# Mutating a minibinder against a GntR family regulator

The target is a GntR family transcriptional regulator from Streptomyces.

Target sequence: MNAGPSAAPRPESMRVLDRACLIVHRHVTTTYPPGASIPSTKQLARALELPEKHVLQGLLRLDALGEIALHTGTLPVRLRPREPHPRDRALHGAVRDRIRAGHYVPEQALPTGLLGAEFGLLPHHVRRALQFLTADGTLRFDAHGPYGPGYYVPAAIAGGESAPDPTAPARGRRREPRR

Starting binder: MTKEEFKETLEAALFILKDEGKLDDDIDKSVQKLIDKLGGDTDNLDEIYEELDKIWDVLQKKLKKVIDARN

Modelled complex:
């Protein structure tokens, strides 16, 4: 009797693909500095000794994660740490502007499905765009929010006075950046 | 790759091909069925992986032409 739905061993082709995607990920993120162009799929396949189709799938994965931007007609580019993916810029800017204008209010959940439809983006593209707003504190992700898991506008700063630029370094939001 | 990463990869490939006007309706429908299987109950992962491998062979050839067209 076979075990559950994933009981069958993964096909050899899938194990090879998984390894290829890890190799592409490691190579791209350790070899090309942010902002650099990444070699063509053919050049990467030759350098890494991998099938072109697996390299391409690895690059699509990196694009989905926001590590690179794939472009038609030009070489891929490794994105900078706080750089929104080029296809996400309109959504990213609009959300920031709407929060600043008060159209999205404190503690509101963002309508991510409607945002995807509005900007012609896939659900994972919307998440990719919003991660940079979460990282800079414009949004917070709450797995247990009052309107379900999602991205929420942070609570307003009390007292009508803007929080002053704190003298504390990095505000303690993370231990320290790594070189 | 996780099931979700495969789904996202297929969606991204379709997105690029649609944007370039290079996506056949038959291919689009076949890939959408696979994406739906990946997003739902996946009791037949072996069948899905075999189907994915076949469809990816077709998709990556079209996609490579579009991505590498001027390089």

All structures and outcomes here are computed rather than measured, and real binding may differ.

## 1. I16V and E20A

Carrying I16V and E20A, the binder forms a stronger predicted interaction with the target than the starting design does. In binder helix 1, I16 only grazes target L60 and T72, whereas V16 rests on target L70. A20 gives up the glutamate's hydrogen bond to target T72 but stays against it.

Binder A12 and A13 now reach target A64 and L60, suggesting that smaller side chains let the helix settle closer, although binder E8 loses its salt bridge to target R127. The pair shares the credit, and this variant becomes the working design.

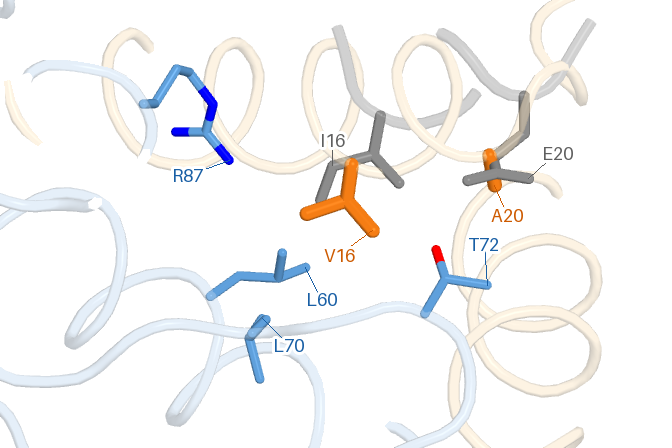
I16V and E20A near target L60, L70, T72 and R87, with old side chains gray, new ones orange and target residues blue. Throughout, dashed lines are the polar contacts of just the one model drawn; a bond that most other predictions lack is treated as absent in the text.

## 2. E11L and L45I

Following E11L and L45I, the target is expected to be bound less well than by the working design. In binder helix 1, L11 keeps the glutamate's contact with target L122 but cannot reproduce its hydrogen bond to target H124. In helix 3, L45 brushes target R10, while I45 has no lasting partner. The missing hydrogen bond may matter, as may a broken salt bridge between binder D19 and target R87. Both mutations are dropped.

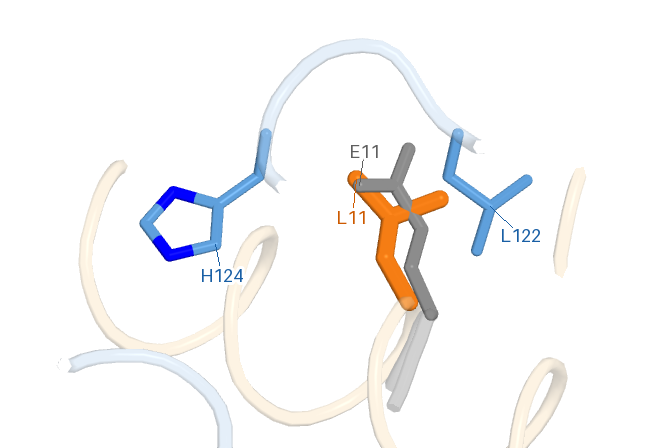
E11L beside target L122 and H124.

## 3. M1Y

Assessed for binding to the target, the M1Y variant is predicted to bind less strongly than the working design. At the binder's N-terminus, M1 lies against target C21 and R61, its backbone hydrogen-bonded to target D18. Tyrosine preserves these contacts and adds others with target R10, L17 and Q57, but binder A12 leaves target A64. The contacts do not clearly explain the decline, and methionine stays.

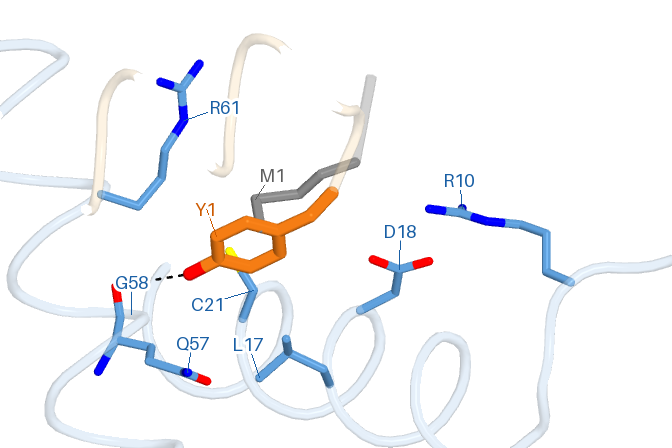
M1Y among target R10, L17, D18, C21, Q57 and R61.

## 4. T9A

With T9A, the binder's modelled interaction is far weaker than that of the working design. Both residues touch target L60 from helix 1, but with alanine, binder A12 and D19 lose their partners, target A64 and R87. Threonine's branched side chain may help position the helix, and it is retained.

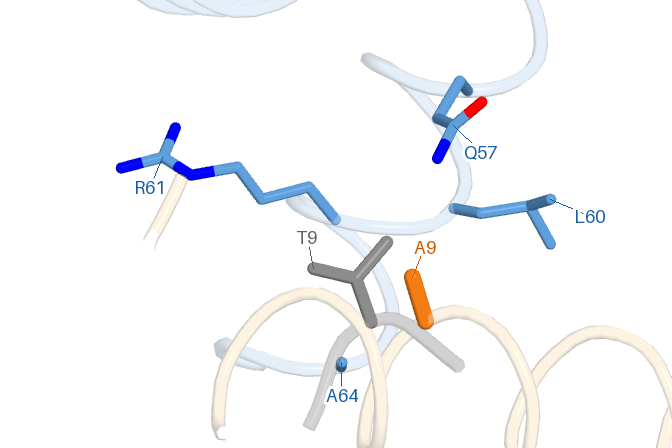
T9A near target Q57, L60, R61 and A64.

## 5. N44E and K64H

After N44E and K64H, the target is predicted to be bound about as well as by the working design. Both lie in binder helix 3, where position 44 makes no stable target contact as either residue. K64 forms a salt bridge with target E52, whereas H64 only skims target E52 and L56. That bridge appears dispensable, unless N44E compensates. The working design is unchanged.

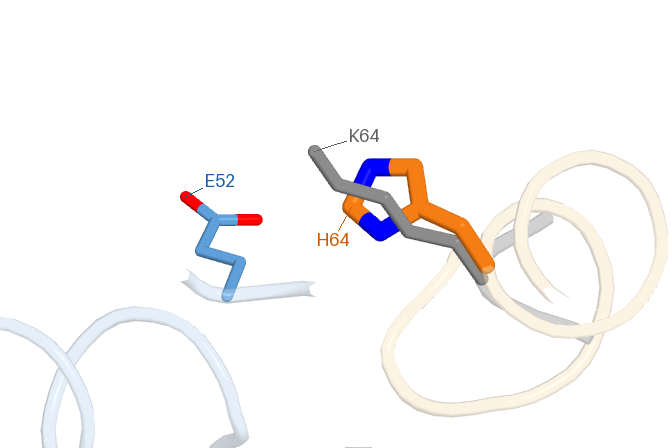
K64H beside target E52.

## 6. A13I and A20E

The A13I and A20E variant is computed to bind far less strongly than the working design. The alanines of binder helix 1 sit against target L60 and T72, respectively. The mutated binder cannot be placed reliably, so its contacts are unknown. Crowding is plausible, but neither mutation can be blamed alone, and neither is kept.

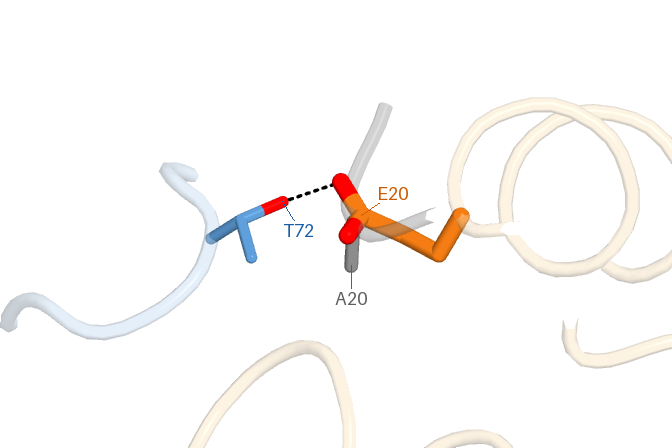
A20E beside target T72.

## 7. A20E and Y49W

Carrying A20E and Y49W, the binder forms a weaker predicted interaction than the working design. E20 restores the hydrogen bond to target T72. In helix 3, W49 remains on target P11 and M14 but trades tyrosine's hydrogen bond with target R10 for one with target S13. Meanwhile, binder T9 and A13 leave target L60, and binder A12 leaves target A64. Close packing along helix 1 may be worth more than the recovered bond. The pair is discarded.

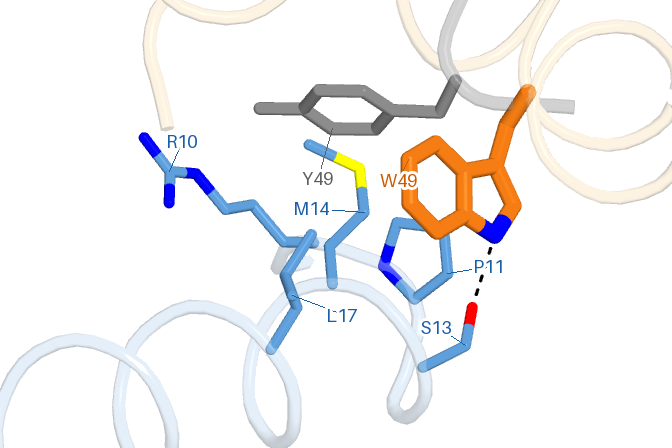
Y49W among target R10, P11, S13, M14 and L17.

## 8. D53S and W56H

Following D53S and W56H, the target is expected to be bound much less well than by the working design. In binder helix 3, D53 touches target M14, and W56 covers target Q57 and L60. No dependable arrangement emerges for the variant. Replacing tryptophan's broad ring with a smaller, more polar one probably removes useful packing, though D53S may contribute. The original residues stay.

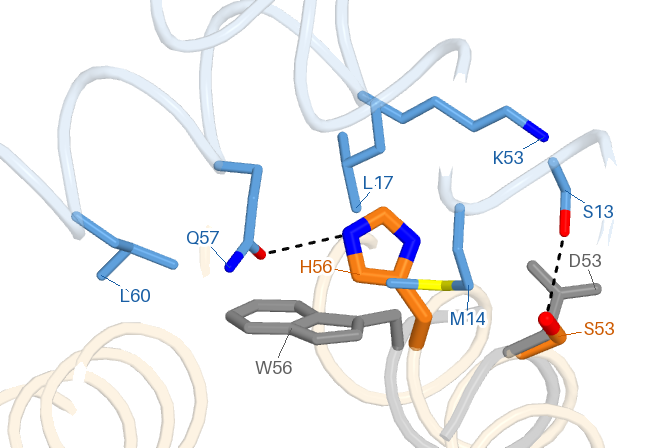
W56H and D53S near target M14, L17, K53, Q57 and L60.

## 9. A20Y

The A20Y variant is predicted to bind the target far less strongly than the working design. Alanine fits against target T72, while tyrosine leaves the binder's placement too uncertain to assign contacts. This single mutation suggests that helix 1 has little room here, consistent with the variants containing glutamate. A20 remains.

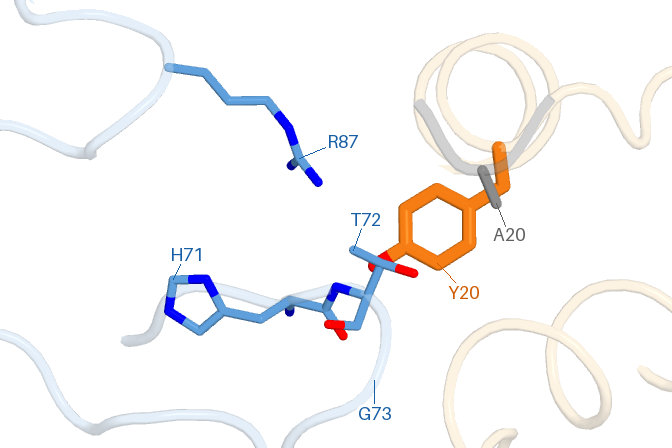
A20Y near target H71, T72, G73 and R87.

## 10. A13G and L63F

With A13G and L63F, the binder's computed interaction is weaker than that of the working design. Lacking alanine's methyl group, G13 scarcely reaches target L60, and glycine also tends to destabilize helices. In helix 3, F63 keeps leucine's contact with target L56 and extends to target L60. Glycine is the likelier cause, but this variant cannot separate the mutations. Neither is carried forward here.

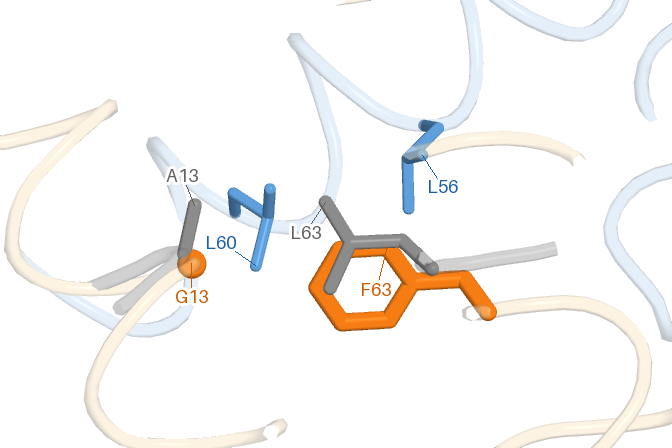
L63F and A13G beside target L56 and L60.

## 11. L63F and R70T

After L63F and R70T, the target is predicted to be bound better than by the working design. F63 again spans target L56 and L60, a nonpolar surface suited to an aromatic ring. In the binder's terminal loop, R70 touches target G73 and T74, while T70 keeps only the former. Binder L45 and D46 gain contacts with target M14, although binder W56 leaves target L60.

The contrast with variant 10 supports the suspicion about glycine without isolating the benefit of either mutation here. Both enter the working design.

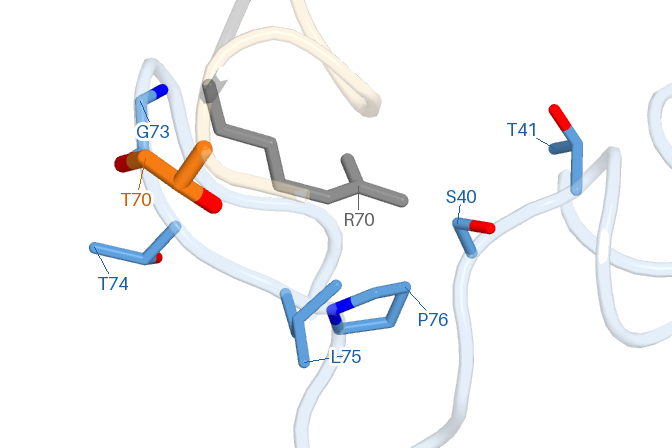
R70T near target S40, T41, G73, T74, L75 and P76.

## 12. A13L

The A13L variant is modelled as binding far less strongly than the working design. Leucine still meets target L60, but binder M1 and T9 lose target R61, and binder A12 loses target A64. The longer side chain may prop helix 1 away from the surface. Together with the isoleucine and glycine variants, this suggests that a methyl group is the best fit among those tried. A13 stays.

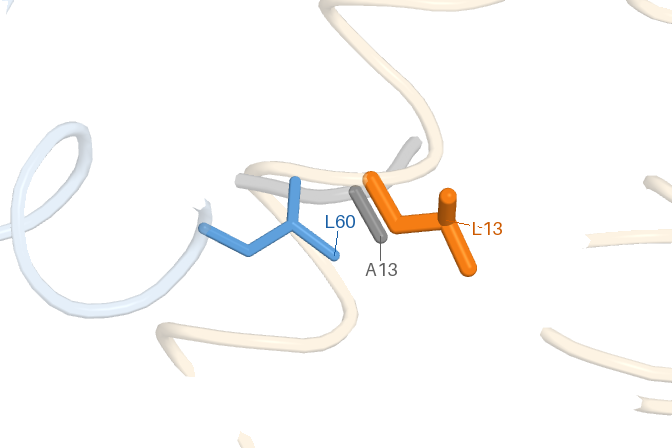
A13L beside target L60.

## 13. E5H

Carrying E5H, the binder forms a far weaker predicted interaction than the working design. Early in helix 1, E5 makes a salt bridge with target R61. Histidine touches and hydrogen-bonds to the same arginine but offers no negative charge, and binder M1 and D46 also lose contacts. Charge pairing appears important here, and glutamate is retained.

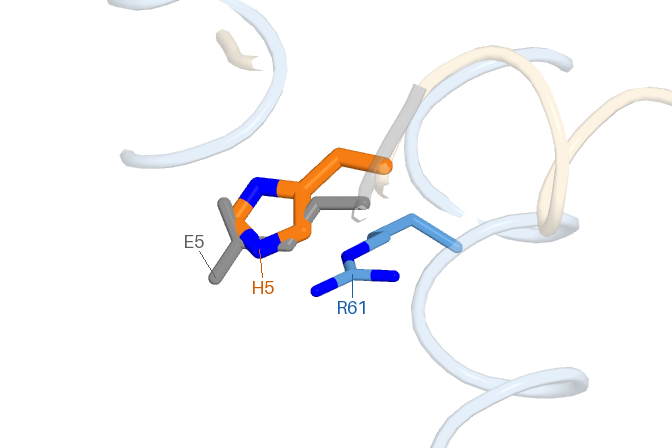
E5H beside target R61.

## 14. I67Q

Following I67Q, the target is expected to be bound better than by the working design. Near the end of helix 3, I67 lies against target L70 and P76, whereas Q67 has no persistent partner. The binder shifts: T9 and W56 gain packing and a hydrogen bond, respectively, with target Q57, and A12 meets target L60. Binder M1 and D46 lose contacts. Releasing a peripheral hydrophobic contact may allow a better central fit. I67Q joins the working design.

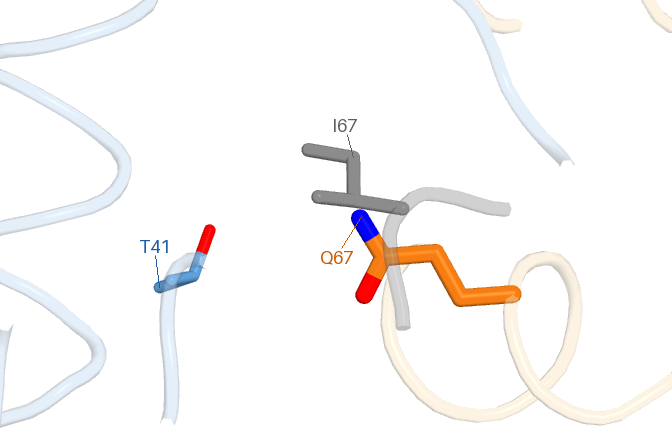
I67Q near target T41, with the previous binder superimposed on the new pose.

## 15. D46G

The D46G variant is predicted to bind about as strongly as the working design. In the shifted arrangement, neither aspartate nor glycine at this helix 3 position engages the target consistently, which may explain the indifference. The mutation is not adopted.

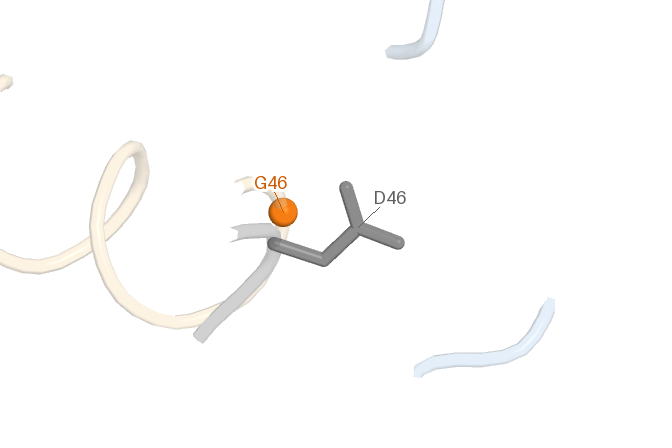
D46G, with no target residue near enough to show.

## The final design

The best design is variant 14, which carries I16V, E20A, L63F, I67Q and R70T. It is predicted to bind far better than the starting design, and its interface is modelled with confidence.

Final binder: MTKEEFKETLEAALFVLKDAGKLDDDIDKSVQKLIDKLGGDTDNLDEIYEELDKIWDVLQKKFKKVQDATN

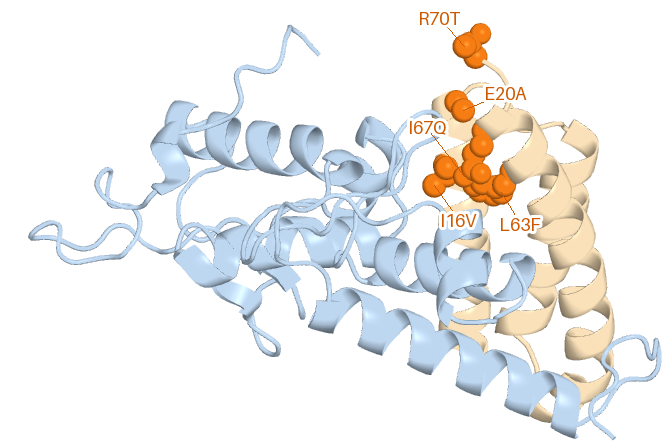
The final complex, with the target pale blue, the binder pale orange and side chains that differ from the start as orange spheres.

## What this target wants

The predictions favor a binder whose helices 1 and 3 meet over the target helix bearing L56, Q57, L60 and R61. On binder helix 1, they favor negatively charged E5 opposite target R61, threonine at 9, and alanine at 13 and 20. Binder V16 meets target L70, aromatic F15 covers the target loop from G120 to L122, and binder D19 pairs with target R87, although positions 15 and 19 are untested.

On helix 3, the favored design places aromatic W56 and F63 over target L56 and L60, with acidic D53 and D57 facing target K53. None of these is tested alone. At binder position 67, polar glutamine is preferred to isoleucine.

The predictions argue against bulk at binder positions 13 and 20, alanine at 9, histidine at 5 and tyrosine at 1, and less directly against glycine at 13 or a smaller ring at 56. They tend to favor side chains that let helix 1 lie close to the target, even at the cost of a local contact.